Researcher: Which surface of the target does this minibinder cover? The target is late endosomal/lysosomal adaptor and MAPK and MTOR activator 5, from Panpulmonata.

Target sequence: MEKALEKQLEETFRIPGVVGVMCVDNNGLCLGAKGNTPRGSSGSISALASQATKLSTNGTNPVICLESEHGSVLIKKNEKLTTAIYKSS

Starting binder: MEIIMIRIDKNGRISIKLRTKNGIKVLRKGSPKLKNFIKSLYNLLEEEKDGFFASYYEKAKEKEDEIEFEDFEDQ

Modelled complex:
């Protein structure tokens, strides 16, 4: 695992309210995770982010905010990877 | 920055809206791109049935035809 990725995961995991963080490559492979994440969903995370990009009005990668009463998932894609952040309510 | 906001209530009802800085475009009900996005959303919900959304998947599946889309970016 790249040192920069591990540091970024750790910094994100320390954000108040975050209970899990996962990074996924463009093929759906989990590159790293911290905390409580459903590792088996890495492929679906990547696929959803890719579909979200196709909905963009100006060629950007929209942030996906998926909310329920128990918590939320924030999914953001860049050129290299997709990050999923799991927050408790 | 564009944000796709998805809410799932305790009854499995899903609402989806797209927030944009400029508010120029809205999600069109029935578009192929939105249809593919919804399919990917349901695949994620199915795979996360042991996670945050576990209690909602089956209810959301029953209400797939009742997804709400909000066009409010033109102010």
């Amino acid at each position: 695992m790249e040192k920069a990725l591990e540091k970024q995961l750790e910094e994100t995991f320390r954000i108040p309210g975050v209970v899990g963080v996962m990074c996924v490559d463009n093929n759906g492979l989990c590159l790293g995770a911290k905390g409580n994440t459903p590792r088996g969903s890495s492929g679906s995370i990547s696929a959803l982010a890719s579909q979200a990009t196709k909905l963009s009005t100006n060629g950007t990668n929209p942030v996906i905010c998926l909310e329920s009463e128990h918590g939320s998932v924030l999914i953001k894609k860049n050129e290299k990877l997709t990050t999923a952040i799991y927050k408790s309510s | 920055m564009e944000i796709i906001m998805i809410r799932i209530d305790k009854n499995g009802r899903i609402s989806i809206k797209l927030r944009t800085k400029n508010g120029i475009k809205v999600l069109r009900k029935g578009s192929p791109k939105l249809k593919n996005f919804i399919k990917s959303l349901y695949n994620l919900l199915e795979e996360e049935k042991d996670g945050f959304f576990a209690s909602y998947y089956e209810k959301a599946k029953e209400k797939e035809d009742e997804i709400e889309f909000e066009d409010f970016e033109d102010q």

Modeller: It covers a strand, the neighbouring helix and nearby loops. The binder's first strand pairs with target Val63, Cys65 and Glu67, while its first helix lies along the target helix from Ser44 to Leu55. All structures and changes in binding here are computed predictions, unconfirmed by measurement. Each mutant is compared with the template, the best binder so far.

Researcher: What does Leu34Thr/Ala54Ser do to the starting binder?

Modeller: It is expected to hurt. In the first helix, Thr34 meets target Leu55, which leucine only grazed, while loop position 54 has no lasting contact either way. The binder shifts, and its Glu2 loses a hydrogen bond to target Ser56. Threonine's poor fit in helices may contribute.

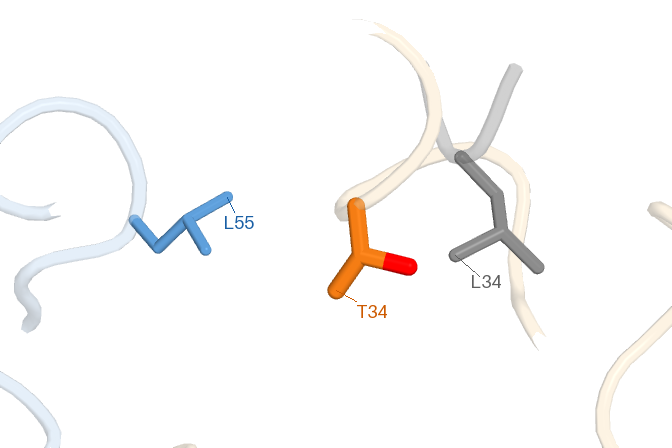
Leu34Thr beside target Leu55, with the old binder overlaid on the new pose, the old side chain gray, the new orange and target residues blue. Here and below, any dashes link polar atoms that lie close in one sampled model; the text goes by what most predictions agree on, which may be fewer bonds.

Researcher: And Ile6Leu/Leu41Tyr?

Modeller: Predicted binding is weaker. Both original side chains, from strand and helix respectively, touch target Leu66, and neither replacement does. The backbone bonds of binder position 6 move from target Cys65 and Glu67 to Val63 and Cys65, suggesting that the new shapes push the strands out of register.

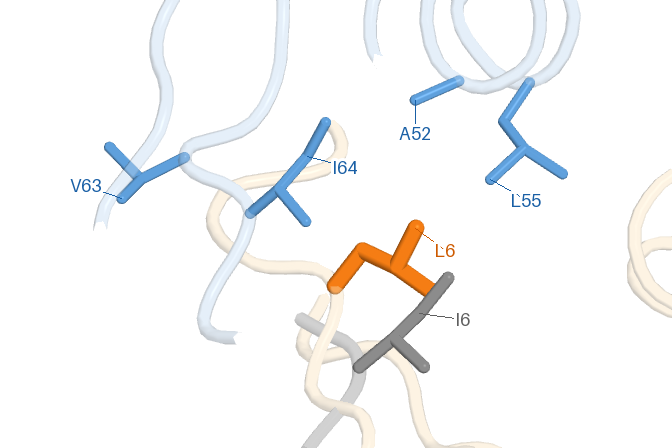
Ile6Leu with target Ala52, Leu55, Val63 and Ile64.

Researcher: How does Leu41His/Phe53Val fare?

Modeller: It is expected to hurt badly. Binder Leu41 and the loop residue Phe53 both cover target Leu66, with the ring also reaching Ser68 and Val73. The mutant cannot be placed reliably, so a loss of hydrophobic cover is only an inference.

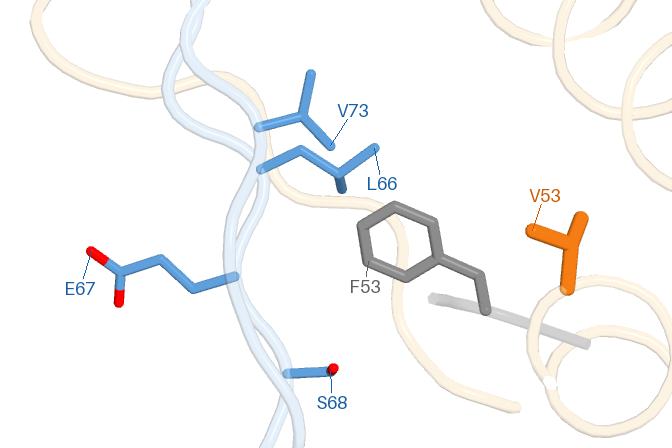
Phe53Val overlaid on the earlier pose, with target Leu66, Glu67, Ser68 and Val73.

Researcher: What about Ile4Arg/Leu44Ser?

Modeller: Predicted binding weakens. On the strand, Ile4 nestles against target Ala52, Leu55 and Pro62; arginine loses these contacts and a backbone bond to Cys65. Binder Ser44 loses leucine's contact with target Ile45, and the binder moves. Both substitutions put polar groups at largely nonpolar sites, a plausible cost.

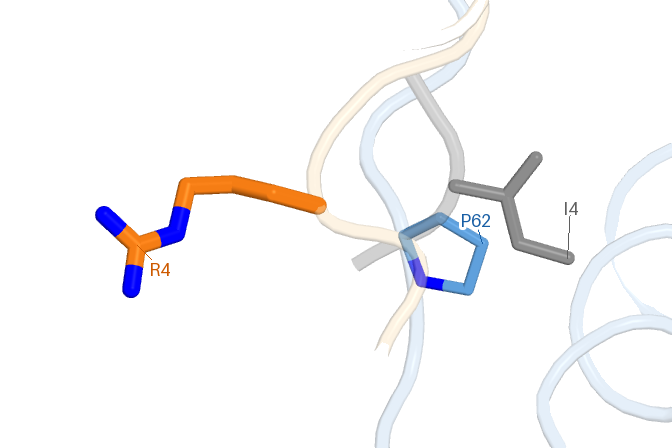
Ile4Arg near target Pro62.

Researcher: What happens with Ile3Val/Glu47Arg?

Modeller: Predicted binding is stronger, and this becomes the template. Strand position 3 only brushes the target before and after. In the helix, Glu47's hydrogen bond to target Ser44 gives way to glancing arginine contacts with Gly40, Ser41 and Ser44. The contacts do not explain the gain.

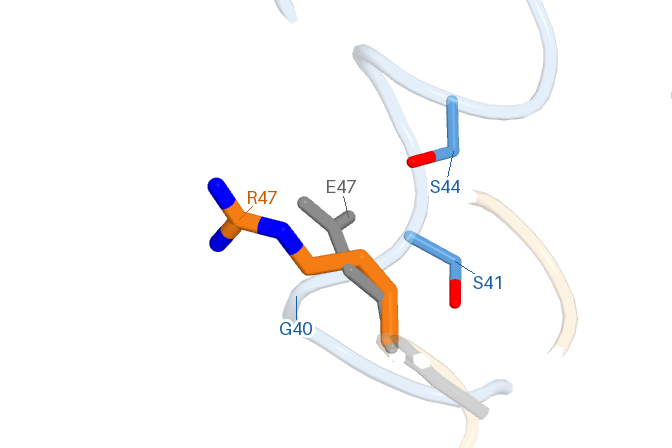
Glu47Arg beside target Gly40, Ser41 and Ser44.

Researcher: And Met1Asn/Glu48Met?

Modeller: Predicted binding is essentially unchanged, so the template stays. Binder position 1 has no lasting contact in either. In the loop, Met48 keeps target Pro38 and trades glutamate's hydrogen bond to Tyr86 for nonpolar contact with Val73, perhaps an even exchange.

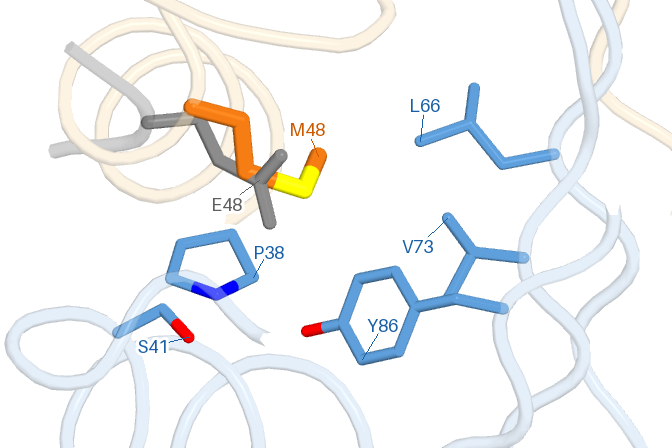
Glu48Met with target Pro38, Val73 and Tyr86.

Researcher: What does Phe37Ile/Phe53Leu do?

Modeller: Predicted binding is much weaker. In the helix, Ile37 keeps target Gln51, Ala52 and Leu55 but loses Leu48. Binder Leu53 only skims the patch that phenylalanine covered. Both replacements are hydrophobic, so size and shape probably matter at one or both sites.

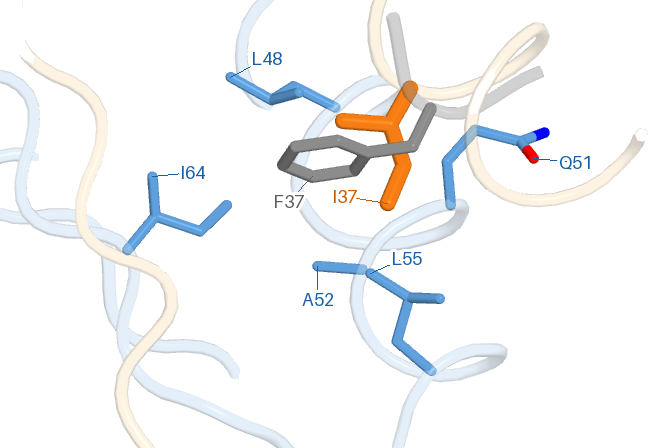
Phe37Ile with target Leu48, Gln51, Ala52 and Leu55.

Researcher: How about Glu2Ser/Asp50Ser?

Modeller: This is expected to help, and it becomes the template. Binder Ser2 keeps the backbone bond to target Val63 and adds contact with Pro62, while binder Phe53 gains target Ser72. Loop position 50 still only grazes target Pro38. Closer packing or reduced negative charge may contribute, but neither substitution can be credited alone.

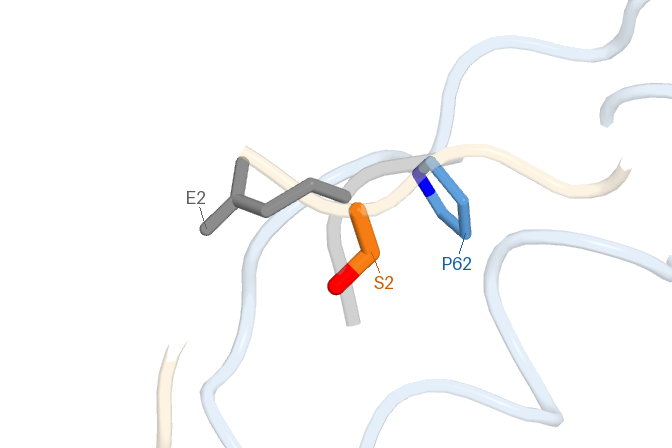
Glu2Ser beside target Pro62.

Researcher: And Leu44Met/Arg47Lys?

Modeller: The pair is expected to hurt. Within the binder helix, Lys47 gains target Ser41, but Met44 loses target Ile45, as serine did earlier. Leucine's branched shape may suit that spot better.

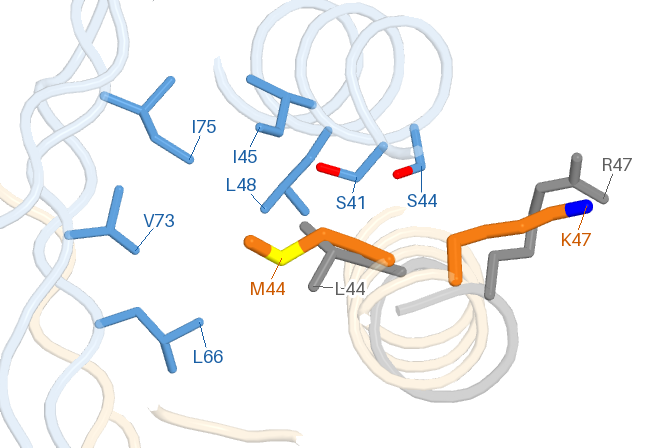
Leu44Met/Arg47Lys with target Ser41, Ser44, Ile45 and Leu48.

Researcher: What comes of Gly23Thr/Phe37Thr?

Modeller: Much weaker predicted binding. Loop position 23 remains disengaged, while Thr37 loses target Leu48, Gln51 and Ala52, touching Lys54 and Leu55. The binder shifts and its Arg7 loses a salt bridge to target Glu67. Threonine is probably too small to replace the ring.

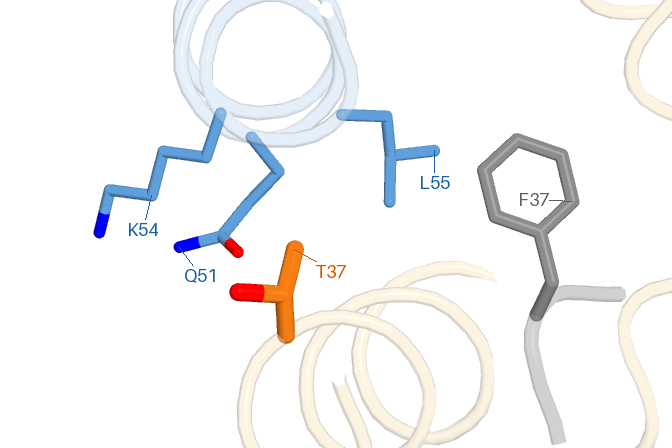
Phe37Thr with target Gln51, Lys54 and Leu55.

Researcher: How does Arg47Phe/Tyr56Glu compare?

Modeller: Its predicted binding is weaker. Binder Phe47 gains target Ser41. In the second helix, Tyr56 rests against target Ser68 and His70, whereas glutamate offers only a hydrogen bond to His70, which may not repay the lost aromatic packing.

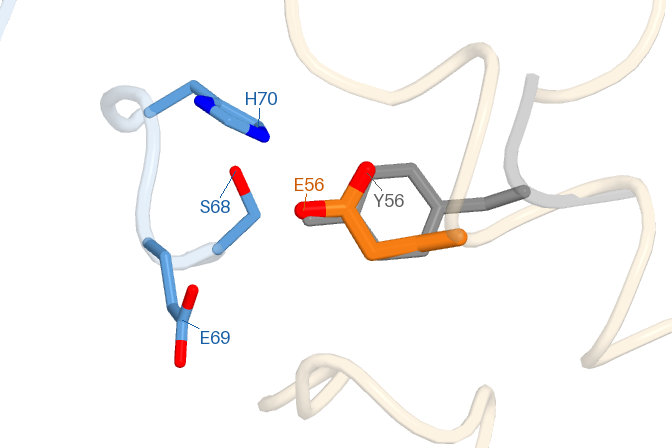
Tyr56Glu with target Ser68, Glu69 and His70.

Researcher: And Ser2Leu/Phe52Asn?

Modeller: It is expected to make little difference, and the template stays. Binder Leu2 trades target Pro62 for Leu55 and Ser56. In the loop, Asn52 covers less surface than phenylalanine but hydrogen-bonds to the target backbone at Ser72 and Lys87. Those bonds, or the new leucine, may compensate.

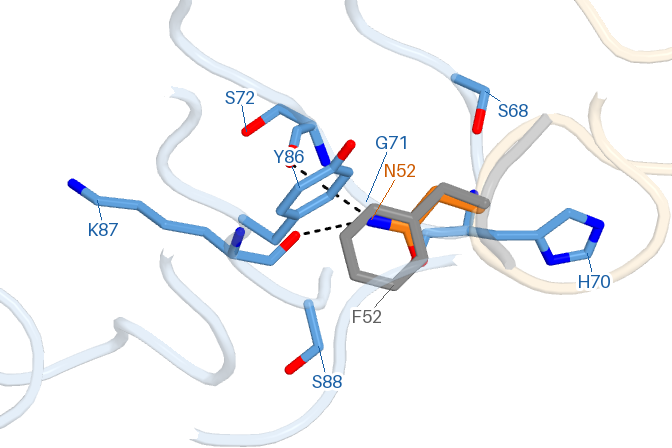
Phe52Asn with target His70, Gly71, Ser72 and Lys87.

Researcher: What about Gly23Ile/Phe53Asn?

Modeller: Predicted binding is far weaker. Although binder Ile23 gains target Leu55, Asn53 loses all the ring's contacts, and neighbouring Phe52 lets go of target Tyr86 and Lys87. A small polar amide seems a poor cover for target Leu66 and Val73.

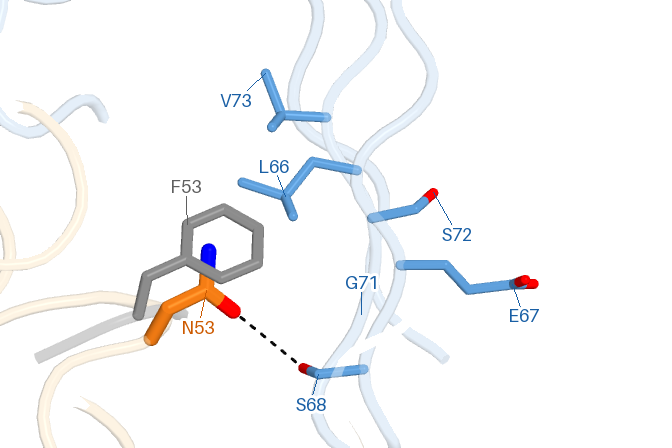
Phe53Asn with target Leu66, Ser68, Ser72 and Val73.

Researcher: What does Ser40Ala/Phe52Asp do?

Modeller: It is expected to hurt. In the helix, Ala40 keeps serine's contacts with target Leu48 and Gln51. Binder Asp52 merely brushes target Ser68, His70 and Gly71. Unlike asparagine, aspartate has no side-chain hydrogen-bond donor, which may leave the lost ring uncompensated.

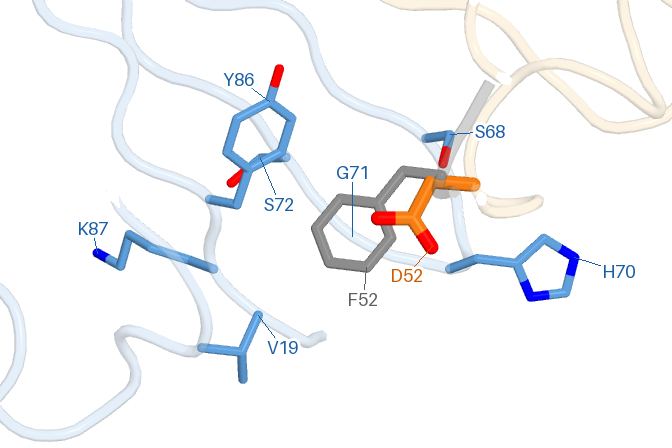
Phe52Asp with target Ser68, His70, Gly71 and Tyr86.

Researcher: And Ile6Lys/Asn43Glu?

Modeller: Predicted binding is much weaker, with no reliable placement for the mutant. In the template, Ile6 pairs with the target strand and touches Leu66, while the helix residue Asn43 only grazes target Ser44. Burying lysine's charge is a plausible cause, though not an isolated one.

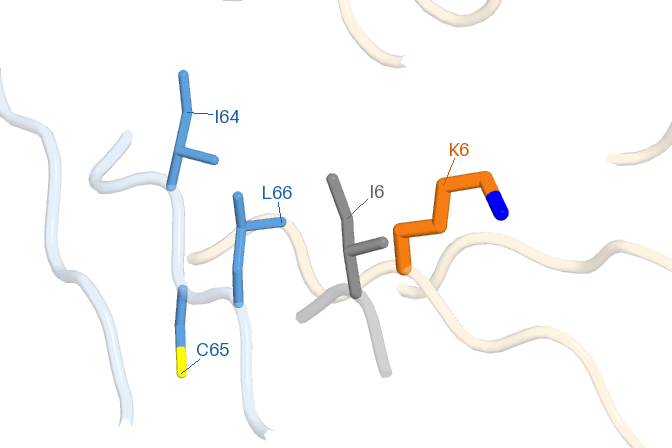
Ile6Lys with target Ile64, Cys65 and Leu66.

Researcher: How does Asn22Asp/Leu34Gln fare?

Modeller: It is expected to hurt greatly. The loop residue Asp22 gains a hydrogen bond from its backbone to target Asn58, and Gln34, like leucine, hardly reaches target Leu55. Small losses at binder Phe52 and Phe53 scarcely explain the drop. Both polar replacements of Leu34 accompany setbacks, so it might support the binder's own fold.

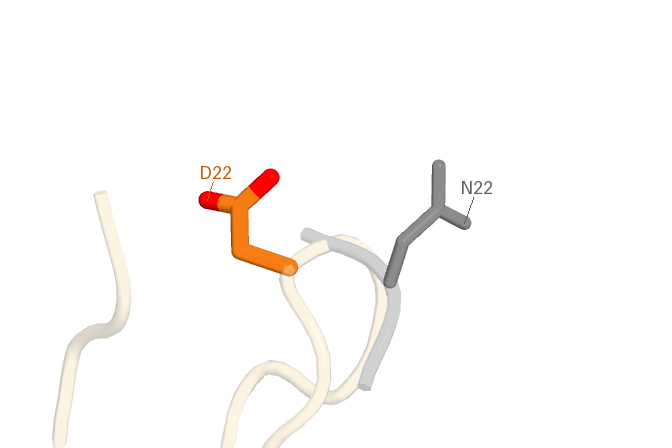
Asn22Asp, with no target residue near enough to draw.

Researcher: What happens with Phe37His/Asn43His?

Modeller: Predicted binding weakens sharply. Binder His37 abandons phenylalanine's patch for target Lys54, and His43 makes no lasting contact. The binder moves, and its Ser40 loses target Leu48 and Gln51. A smaller, more polar ring apparently cannot stand in for phenylalanine.

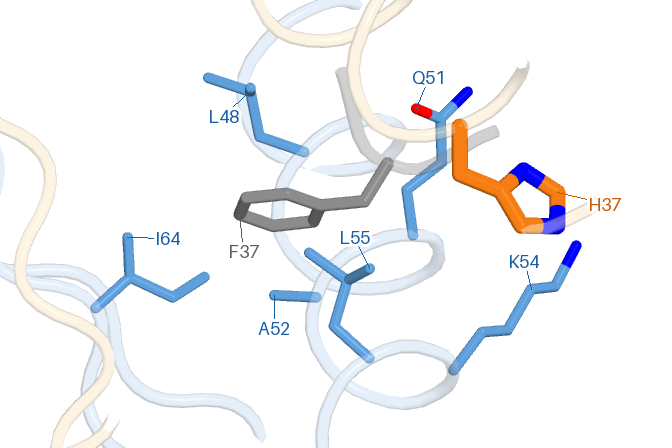
Phe37His with target Leu48, Gln51, Lys54 and Leu55.

Researcher: And Ser2Gln/Phe53Met?

Modeller: This mutant is expected to hurt. Binder Gln2 keeps its backbone bond but loses target Pro62. Binder Met53 retains target Leu66 and Ser68 but loses Glu67, Ser72 and Val73, suggesting that a flexible hydrophobic chain only partly replaces the ring.

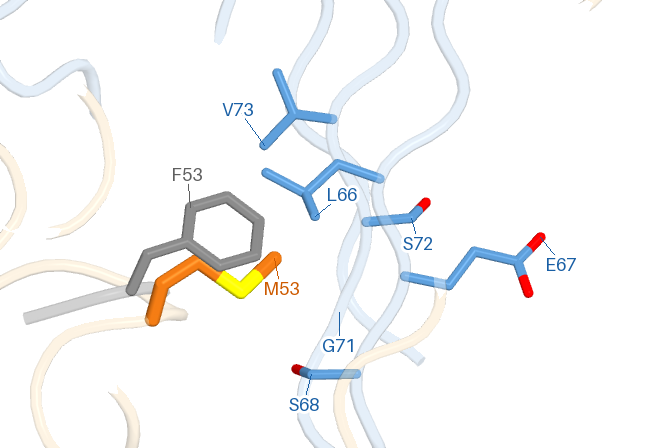
Phe53Met with target Leu66, Ser68, Ser72 and Val73.

Researcher: Which design is best overall?

Modeller: The one carrying Glu2Ser/Ile3Val/Glu47Arg/Asp50Ser. Its predicted binding is much stronger than the starting binder's, and its interface is modelled with confidence.

Final binder: MSVIMIRIDKNGRISIKLRTKNGIKVLRKGSPKLKNFIKSLYNLLEREKSGFFASYYEKAKEKEDEIEFEDFEDQ

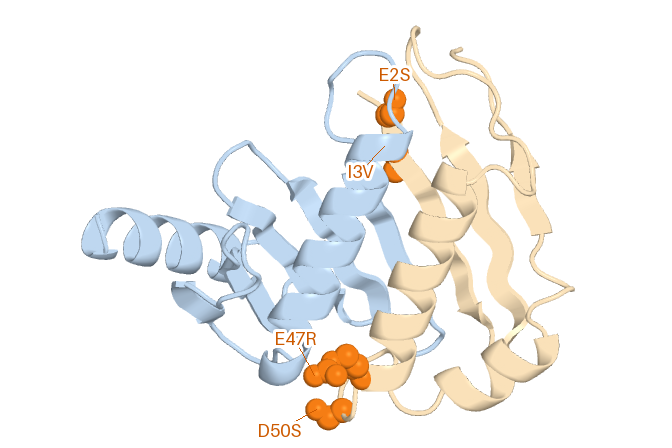
The final complex, with the target pale blue, the binder pale orange and side chains that differ from the start as orange spheres.

Researcher: So what does this target want from a binder?

Modeller: The predictions favor a strand paired with target Val63, Cys65 and Glu67, carrying hydrophobic Ile4 and Ile6, with Arg7 forming a salt bridge. They also favor two large nonpolar rings: binder Phe37 against target Leu48, Ala52 and Leu55, and binder Phe53 over target Leu66 and Val73. Binder Leu41 and Leu44 extend that hydrophobic cover, and Tyr56 lies against target His70. Binder position 52 appears to accept either a ring or an amide that bonds to the target backbone.

The predicted gains come at the margins, from mutants that remove acidic side chains at binder positions 2, 47 and 50 while leaving the central contacts intact. Since the substitutions come in pairs, each single-position preference is an inference. With that caution, the predictions argue against charges at binder positions 4 and 6, aspartate at 52, polar replacements for Leu34, Leu41 or Leu44, and smaller or more polar side chains in place of Phe37 and Phe53.